Biochemist: Our target is the MAP3K TRAFs-binding domain-containing protein from Gongylonema pulchrum, and our binder is a 70-residue minibinder.
Target sequence: MFFRRNREGDRDRALQTVLQITSSCKDGTAVSPDVICLAGRIYKDKFITSNYEDRESLDKAIEWYRRAFDLSPLEYSGINLITLLRARGETFENNSEMQQIAVVLNSLLGRKGALANLTEYWDVATYFEVSVLAEDYPKACQAALKMAIMKPPIW
Starting binder sequence: MKNTSKTILKQIEDLEAYIKKEGLASPKSVKKWEKETKDIKKKIDNMEEPDEELMKAALKLMAFLVSLIR

The predicted pose of the binder on its target:
């Protein structure tokens, strides 16, 4: 009990540190996208560990991942943003932001090179997720097979 | 399409409609999603030759699961 409360408190202290850093920057260009994604991840984890009842944390996670993606459009922030929007109940048909993110992610994936050359599990998983979003099911199937052969990280 | 493929496809479509309506914002919707995805995966894994439409639906469901755990 106390160790779990202490870990919750550690998460809150980390979040306050990130919030202080980001609020003291006059423009957003001085704050690393990785630091912004940490805030997004902390709120995502709060949402999940609340048995998905903490809607405020869901909304804040979305805002932080959106900020990160707007500052530096990368696969990690874009995939998390789409996932959390879907968890909020939004769809690609009714959300132009989700459509735009998917276009950007597909462009980023093309720059990573061929699927055969990807050696990290989460890079192959990104290829898979983006292929499904683009409705390129042949690519998605190839990526899924490669993921099944690769052993996922312990997490 | 075979009757077993139609049954599994309808199960996937019903689950997606449920999540679109309810999201993953309650313990009830999360438990239903987890239970249904496990059942669907088991059924597909036991099939010799799933139809193209079923495979597309399964790939979309798998991508959502992967996205949640990252």
């Amino acid at each position: 009990m106390f160790f779990r409360r202490n870990r919750e408190g550690d998460r809150d202290r980390a979040l306050q540190t990130v919030l202080q850093i980001t609020s003291s920057c006059k423009d957003g260009t001085a704050v690393s996208p990785d630091v912004i994604c940490l805030a997004g991840r902390i709120y995502k984890d709060k949402f999940i560990t609340s048995n998905y009842e903490d809607r405020e944390s869901l909304d804040k996670a979305i805002e932080w991942y959106r900020r990160a993606f707007d500052l530096s459009p990368l696969e990690y922030s874009g995939i998390n943003l789409i996932t959390l929007l879907r968890a909020r109940g939004e769809t690609f048909e009714n959300n132009s932001e989700m459509q735009q993110i998917a276009v950007v992610l597909n462009s980023l994936l093309g720059r990573k090179g061929a699927l055969a050359n990807l050696t990290e599990y989460w890079d192959v998983a990104t290829y898979f997720e983006v292929s499904v979003l683009a409705e390129d099911y042949p690519k998605a199937c190839q990526a899924a097979l490669k993921m099944a052969i690769m052993k996922p990280p312990i997490w | 399409m075979k009757n077993t493929s139609k049954t599994i496809l309808k199960q996937i479509e019903d689950l997606e409609a449920y999540i679109k309506k309810e999201g993953l914002a309650s313990p009830k919707s999360v438990k239903k999603w987890e239970k249904e995805t496990k059942d669907i995966k088991k059924k597909i894994d036991n099939m010799e030759e799933p139809d193209e439409e079923l495979m597309k639906a399964a790939l979309k469901l798998m991508a959502f699961l992967v996205s949640l755990i990252r």
Every structure and every binding outcome we discuss is computed, and none has been measured. Trial 1 is p.Val66Ala, in helix 3, the binder's last helix. Does it reduce the binder's predicted affinity for the target?

Structural biologist: Yes, the predictions say it reduces it. The model can't place the starting design reliably on the target, and the same is true of this variant, so there are no contacts to compare. Alanine offers less greasy surface than valine, which may contribute. The starting design remains the working design.

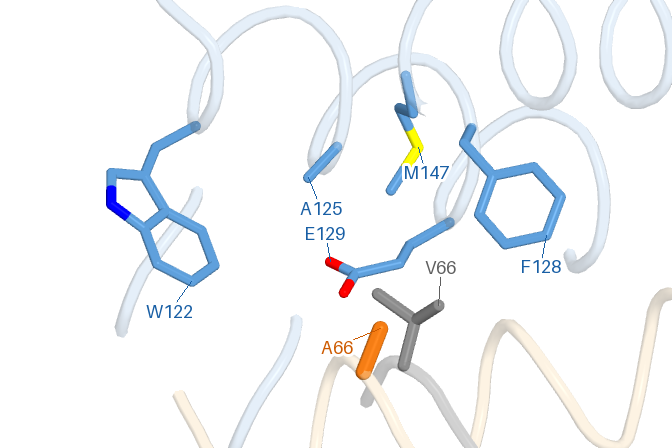
Close-up of p.Val66Ala, with the old side chain in gray, the new one in orange and the target's Trp122, Ala125, Phe128, Glu129 and Met147 in blue. In every panel, a dashed line is a polar contact in that particular model; the discussion ignores those that don't recur across predictions.

Biochemist: Trial 2 is p.Leu59Met, also in helix 3. Is this variant a predicted improvement over the working design?

Structural biologist: No, it's a step backward in the predictions. Both side chains are greasy and similar in size, and neither version has a trustworthy placement, so the contacts can't explain the drop. The working design keeps Leu59.

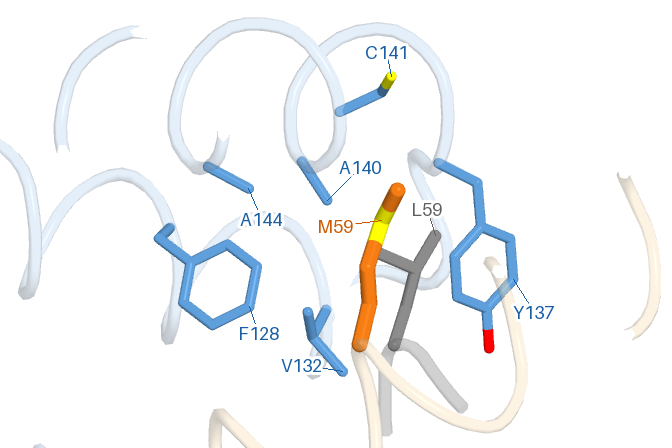
Close-up of p.Leu59Met with the target's Phe128, Val132, Tyr137, Ala140, Cys141 and Ala144.

Biochemist: Trial 3 moves to the binder's final residue, in the loop after helix 3: p.Arg70Asn. Does it help or hurt?

Structural biologist: It hurts, according to the model. Asparagine is shorter than arginine and carries no charge, so a lost charge interaction is a possible reason. Without a dependable pose, that stays a guess. Arg70 is kept.

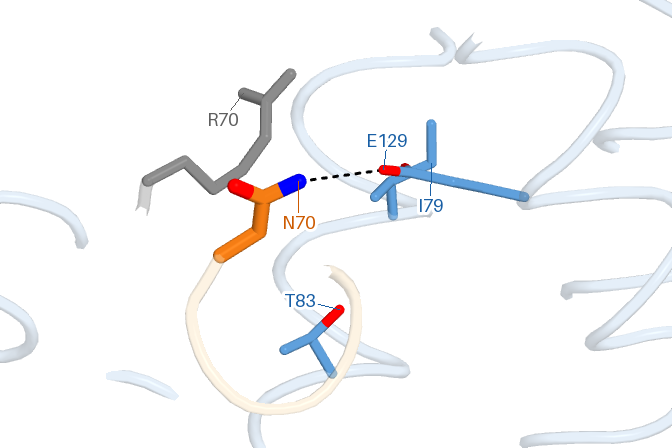
Close-up of p.Arg70Asn, the old binder laid onto the new pose, with the target's Ile79, Thr83 and Glu129.

Biochemist: Trial 4 pairs p.Pro27Ile, in helix 2, with p.Leu59Phe in helix 3. If it isn't too much trouble, could you tell me whether the pair is likely to hurt the interaction?

Structural biologist: No, the interaction probably stays about the same. Neither residue has a reliable set of contacts before or after, so I can't say whether both changes are neutral or one offsets the other. The pair isn't carried forward.

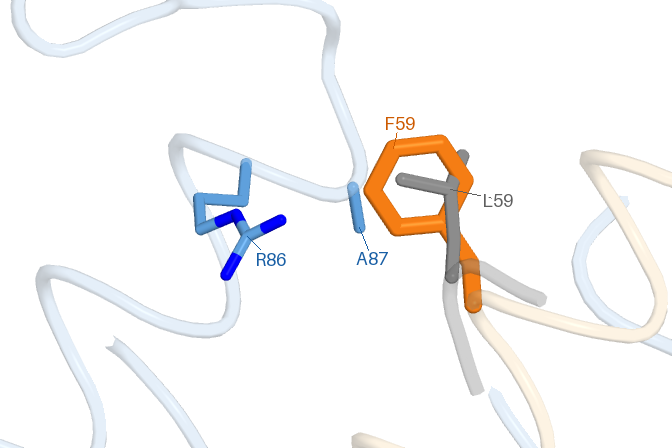
Close-up of p.Leu59Phe, the old binder laid onto the new pose, with the target's Arg86 and Ala87.

Biochemist: Trial 5 returns to the last residue with p.Arg70Tyr. Is predicted binding better afterward, or not?

Structural biologist: Not better; it's worse. Tyrosine brings an aromatic ring but gives up arginine's positive charge, and that loss may matter here, as it may for asparagine. Again, no dependable pose supports a firmer reading. Arg70 stays.

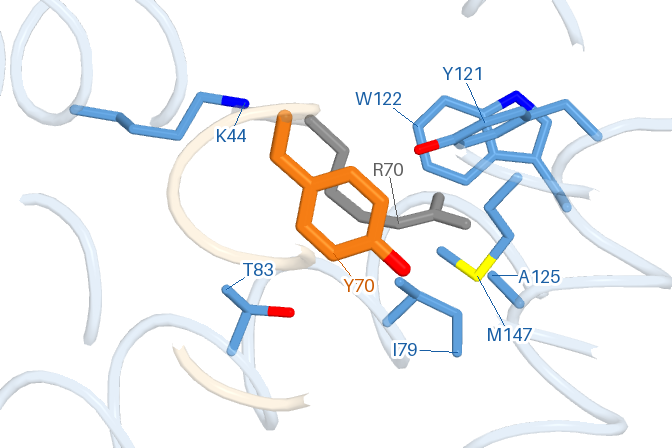
Close-up of p.Arg70Tyr with the target's Lys44, Ile79, Thr83, Tyr121, Trp122, Ala125 and Met147.

Biochemist: Trial 6 makes two changes in helix 3, p.Phe64Leu and p.Leu68Ile. I was wondering whether they make this a weaker binder.

Structural biologist: Not weaker; it's predicted to be stronger, by a clear margin. Contacts can now be read: the binder's Leu64 just reaches the target's Tyr52, and its Ile68 nestles against the target's Ile48. A greasy side chain suits a greasy neighbor like Ile48, though the trial can't say which change brings the gain. Both are carried forward, so the working design now has Leu64 and Ile68.

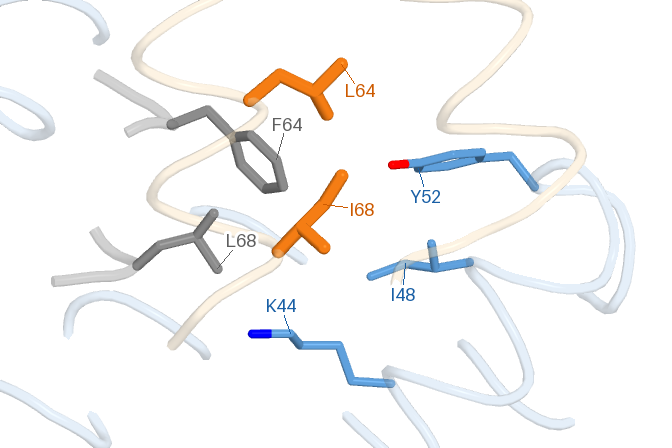
Close-up of p.Leu68Ile and p.Phe64Leu, the old binder laid onto the new pose, with the target's Lys44, Ile48 and Tyr52.

Biochemist: Trial 7 changes p.Leu64Trp and p.Ser67Lys together, both in helix 3. Do they reduce the predicted affinity?

Structural biologist: Yes, and by a lot. In the working design, Leu64 makes only that slight contact with Tyr52, while Ser67 hydrogen-bonds through its backbone to the target's Lys44. The variant has no reliable placement. A new lysine close to Lys44 could add charge repulsion, but the tryptophan arrives with it, so the blame can't be divided. The working design is unchanged.

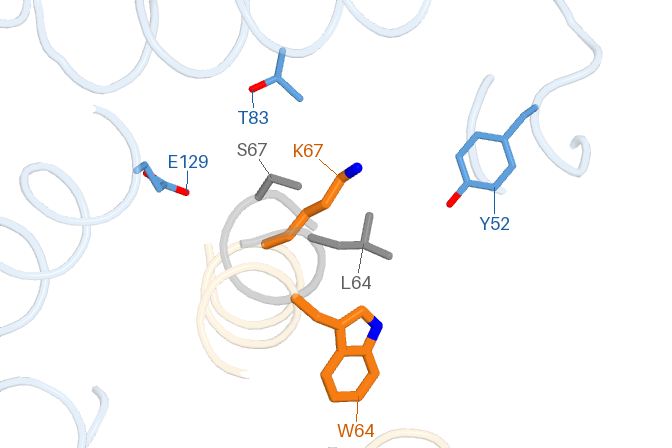
Close-up of p.Ser67Lys and p.Leu64Trp with the target's Tyr52, Thr83 and Glu129.

Biochemist: Trial 8 combines p.Lys60Met, in helix 3, with p.Ile69Trp near that helix's end. Is the double variant a predicted improvement?

Structural biologist: No, it's a large step backward. Lys60 lies against the target's Tyr137. Ile69 sits against Trp122 and Ile154, and its backbone hydrogen-bonds to Arg41. None of this can be read with confidence in the variant. Tryptophan may simply be too bulky for isoleucine's place, but the two changes aren't separated. Neither is kept.

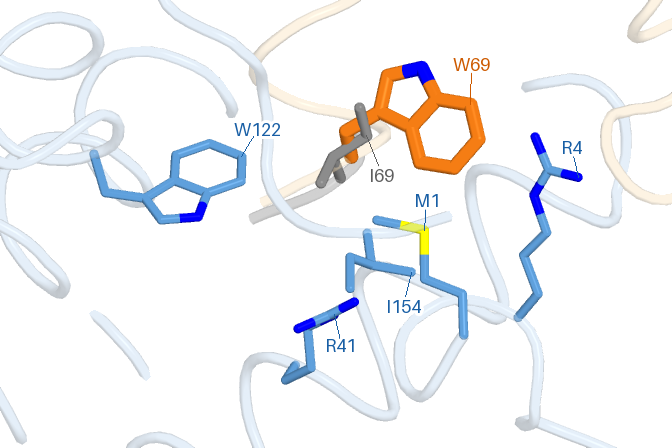
Close-up of p.Ile69Trp with the target's Met1, Arg4, Arg41, Trp122 and Ile154.

Biochemist: Trial 9 has p.Leu59Ala and p.Ile68Lys, both in helix 3. Help or hurt?

Structural biologist: They hurt badly in the predictions. Leu59 packs among the target's Phe128, Tyr137, Ala140 and Cys141, and Ile68 against Ile48. Alanine removes most of the greasy bulk at one site, and lysine puts a charge at the other, so either could plausibly cost binding. With no reliable pose for the variant, their shares stay unknown. Leu59 and Ile68 remain.

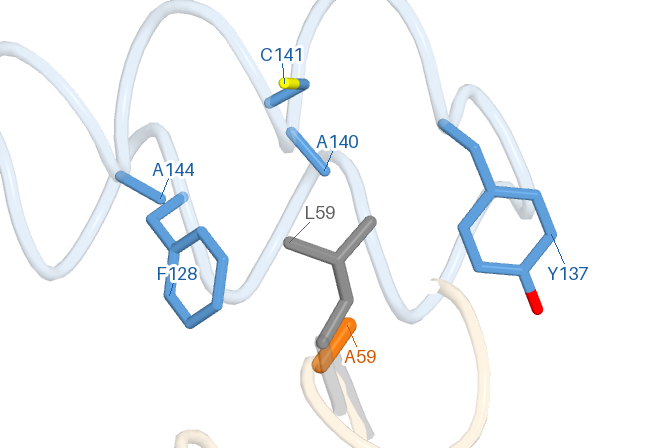
Close-up of p.Leu59Ala, the variant laid onto the earlier design's pose, with the target's Phe128, Tyr137, Ala140, Cys141 and Ala144.

Biochemist: Trial 10 is a single change in helix 3, p.Ser67Thr. Could you let me know whether it's likely to hurt the interaction?

Structural biologist: Yes, it likely hurts it. Serine's contact is the backbone hydrogen bond to the target's Lys44, which is no longer confidently seen. Threonine keeps the hydroxyl but adds a methyl group, so crowding is a reasonable inference. Ser67 stays.

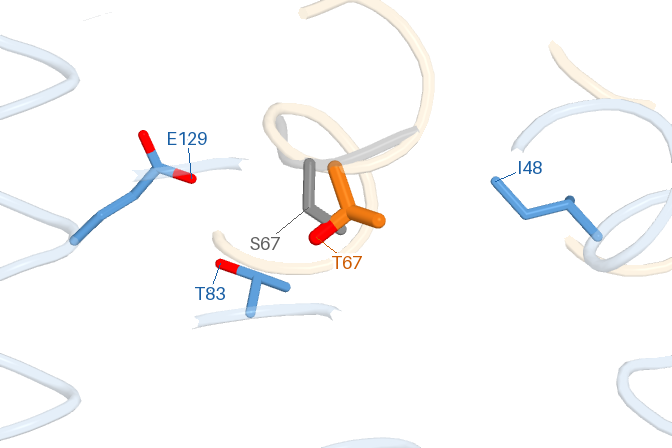
Close-up of p.Ser67Thr with the target's Ile48, Thr83 and Glu129.

Biochemist: Trial 11 joins p.Ala25Leu, in the loop before helix 2, to p.Ile68Glu in helix 3. Is predicted binding better after these, or not?

Structural biologist: Not better; it's worse. Residue 25 is marginal either way, with alanine grazing the target's Phe3 and leucine grazing Arg5. Glu68 still lies against Ile48, and it gains packing and a hydrogen bond with Tyr52. Meanwhile Ile69 loses its backbone hydrogen bond to Arg41. Setting a charge against greasy Ile48 may outweigh the new bond, but the contacts don't settle it, and the changes came together. The working design stands.

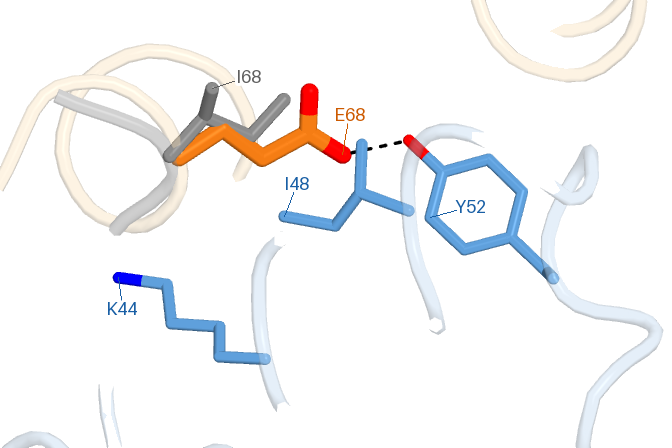
Close-up of p.Ile68Glu with the target's Lys44, Ile48 and Tyr52.

Biochemist: Trial 12 is p.Ala63Gly, in the middle of helix 3. Does it make this a weaker binder?

Structural biologist: Yes, a far weaker one by prediction. Ala63 packs against the target's Phe128 and Val132, and the glycine variant has no trustworthy pose. Glycine lacks the methyl group that makes this contact, and it also tends to loosen helices; either could contribute. Ala63 is retained.

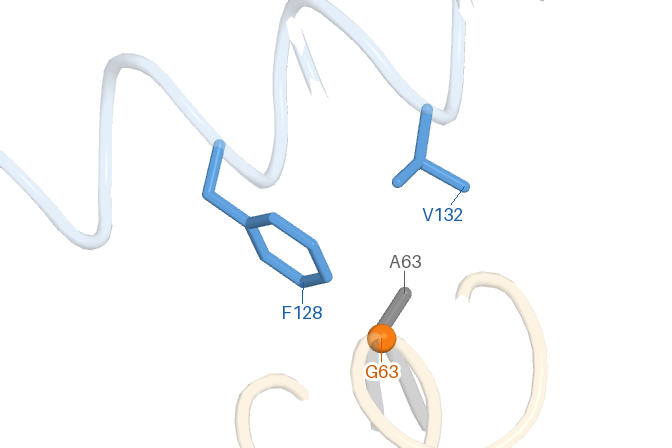
Close-up of p.Ala63Gly with the target's Phe128 and Val132.

Biochemist: Trial 13 is p.Arg70Ile, at the binder's last residue. Does it reduce the predicted affinity?

Structural biologist: Yes, heavily. Now we can see what Arg70 does: it forms a salt bridge with the target's Glu129, hydrogen-bonds to Thr126, and packs against Tyr76, Ile79 and Trp122. Its backbone also hydrogen-bonds to Arg41 and Tyr76. Isoleucine can't form the salt bridge, which is the likeliest reason, and the variant's placement is unreliable. Arg70 stays.

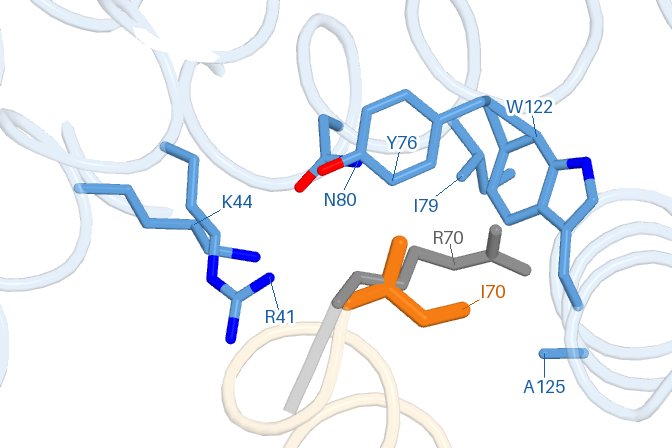
Close-up of p.Arg70Ile with the target's Arg41, Lys44, Tyr76, Ile79, Asn80, Trp122 and Ala125.

Biochemist: Trial 14 pairs p.Ile68Ala, in helix 3, with p.Arg70Phe. Is this one a predicted improvement over the working design?

Structural biologist: No, it's a long way backward. Alanine offers less surface to the target's Ile48, and phenylalanine, though large, has no charge to pair with Glu129. Both losses are plausible causes, but there is no dependable pose and no way to split the effect. Neither change is carried forward.

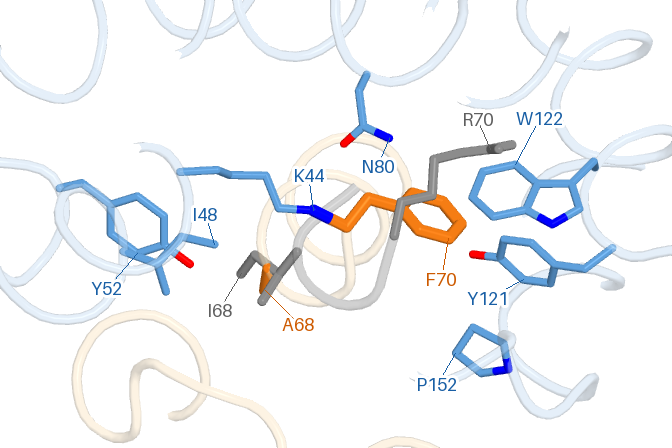
Close-up of p.Arg70Phe and p.Ile68Ala with the target's Lys44, Ile48, Tyr52, Asn80, Tyr121, Trp122 and Pro152.

Biochemist: Trial 15 is p.Lys60Arg, in helix 3. Does it help or hurt?

Structural biologist: It helps, and the predicted gain is large. Lysine only packs against the target's Tyr137; arginine packs there and hydrogen-bonds to it too. Arginine's broad, flat charged group often suits an aromatic ring, which may be part of the reason. The whole pose also shifts. Helix 1 gains contacts, with Thr4 and Thr7 against the target's Leu145, and the Gln11 side chain hydrogen-bonding to the backbone of Ala144. In exchange, Leu59 leaves Phe128 and Arg70 no longer packs on Tyr76. The working design now carries Arg60 along with Leu64 and Ile68.

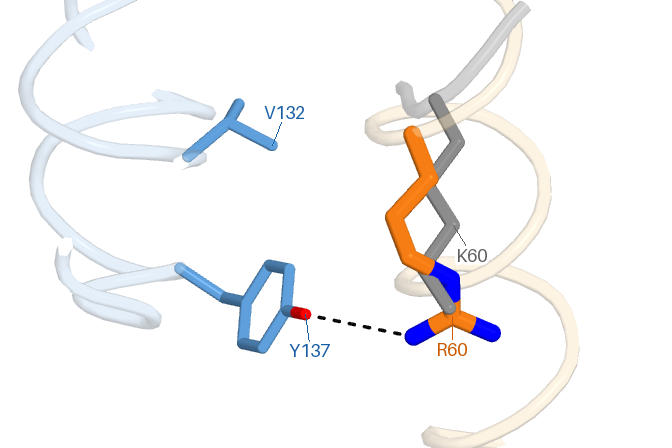
Close-up of p.Lys60Arg with the target's Val132 and Tyr137.

Biochemist: Trial 16 is p.Met62Leu, in helix 3. Is it likely to hurt the interaction?

Structural biologist: No, the interaction probably stays about the same. Met62 touches the target's Phe128, Ala144 and Met147, while leucine keeps only Phe128. Arg60's packing on Tyr137 and Ile69's backbone hydrogen bond to Arg41 also disappear. Those losses would suggest a weaker design, so the contacts don't explain the tie. Met62 is kept.

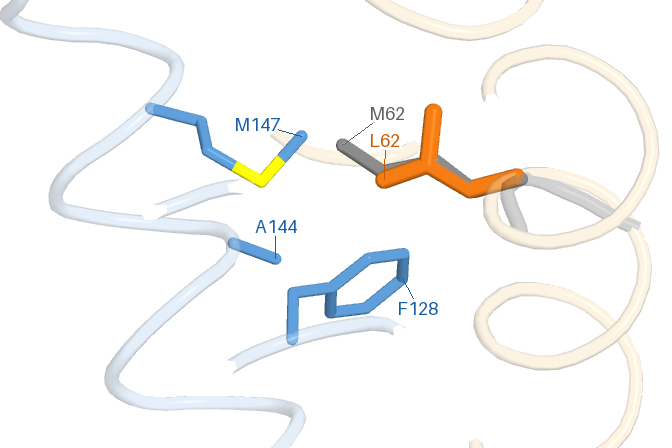
Close-up of p.Met62Leu with the target's Phe128, Ala144 and Met147.

Biochemist: Trial 17 goes to helix 1 with p.Gln11Ile. Is predicted binding better, or not?

Structural biologist: Not better; essentially unchanged. Gln11 hydrogen-bonds to the backbone of the target's Ala144 and packs on Met147 and Ala148. Isoleucine keeps only the Ala148 contact. Its greasier surface may make up for the lost hydrogen bond. The working design keeps Gln11.

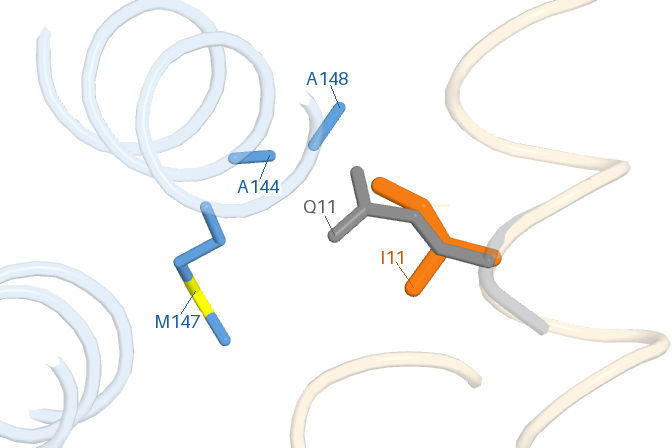
Close-up of p.Gln11Ile with the target's Ala144, Met147 and Ala148.

Biochemist: Trial 18 changes p.Arg60Ile, in helix 3, and p.Arg70Glu, at the end of the chain. Do they make this a weaker binder?

Structural biologist: Yes, much weaker by prediction. Isoleucine can't hydrogen-bond to the target's Tyr137 through its side chain. At residue 70, glutamate swaps a positive charge for a negative one near Glu129, so attraction probably becomes repulsion. The variant has no reliable pose, and the two effects can't be separated. Both arginines stay.

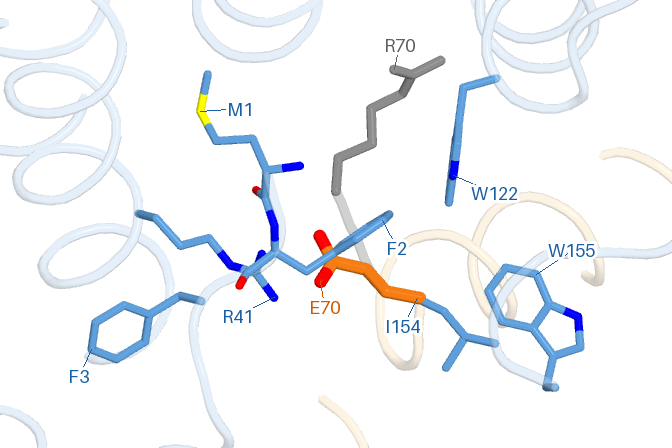
Close-up of p.Arg70Glu, the variant laid onto the earlier design's pose, with the target's Met1, Phe2, Phe3, Arg41, Trp122, Ile154 and Trp155.

Biochemist: Trial 19 has p.Tyr18Glu, in helix 1, and p.Lys56Glu, in helix 3. Do they reduce the predicted affinity?

Structural biologist: Yes, by a large margin. Tyr18 packs against the target's Ile154 and Trp155, and glutamate holds no lasting contact there. Glu56 still lies against Tyr137, as Lys56 does. The pose shifts as well, and the helix 1 contacts from Thr4, Thr7 and Gln11 are lost. Trading an aromatic ring for a charge beside greasy residues is a plausible cause, though the trial doesn't isolate it. The working design is unchanged.

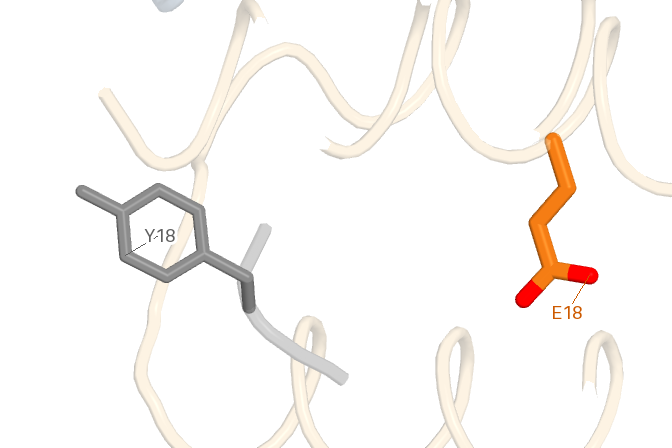
Close-up of p.Tyr18Glu, the old binder laid onto the new pose, where no target residue is close enough to be drawn.

Biochemist: Which design comes out best overall, then?

Structural biologist: The one from trial 15. It differs from the start by p.Phe64Leu, p.Leu68Ile and p.Lys60Arg, is predicted to bind far better, and has a confidently modelled interface.
Final binder sequence: MKNTSKTILKQIEDLEAYIKKEGLASPKSVKKWEKETKDIKKKIDNMEEPDEELMKAALRLMALLVSIIR

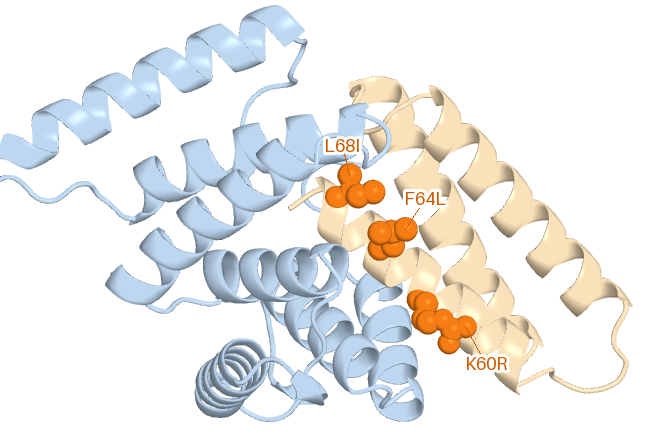
The whole final complex, with the target in pale blue, the binder in pale orange, and the side chains that differ from the start as orange spheres.

Biochemist: So what does this target want from a binder?

Structural biologist: The predictions favor a helix 3 that is greasy where it packs and ends in a positive charge. Arg70 is the clearest case: all five replacements rank worse, though phenylalanine and glutamate were tested alongside other changes. It needs length and positive charge to reach Glu129. At residue 60, arginine beats lysine against Tyr137, while methionine and isoleucine appear only in pairs that fail.

Between them, keep leucine at 59 for Tyr137, Ala140 and Cys141, and alanine at 63, where glycine is too little. Ser67 should stay small, since even threonine ranks worse. Isoleucine is favored at 68 against Ile48; alanine, lysine and glutamate all rank worse there, but always with a partner change.

Biochemist: And the rest of the binder?

Structural biologist: Helix 1 adds support along Ala144, Leu145 and Ala148, and Tyr18 offers an aromatic ring to Ile154 and Trp155. There is some freedom: Gln11 to isoleucine and Met62 to leucine both come out even. Ser26 and Ser29 hydrogen-bond to Asn51, and Trp33 packs on Tyr52, but those three are untested. What the predictions advise against is losing the charge at 70, trimming Ala63 or enlarging Ser67. More tentatively, they also disfavor placing charges at 18 or 68, where the neighbors are largely greasy.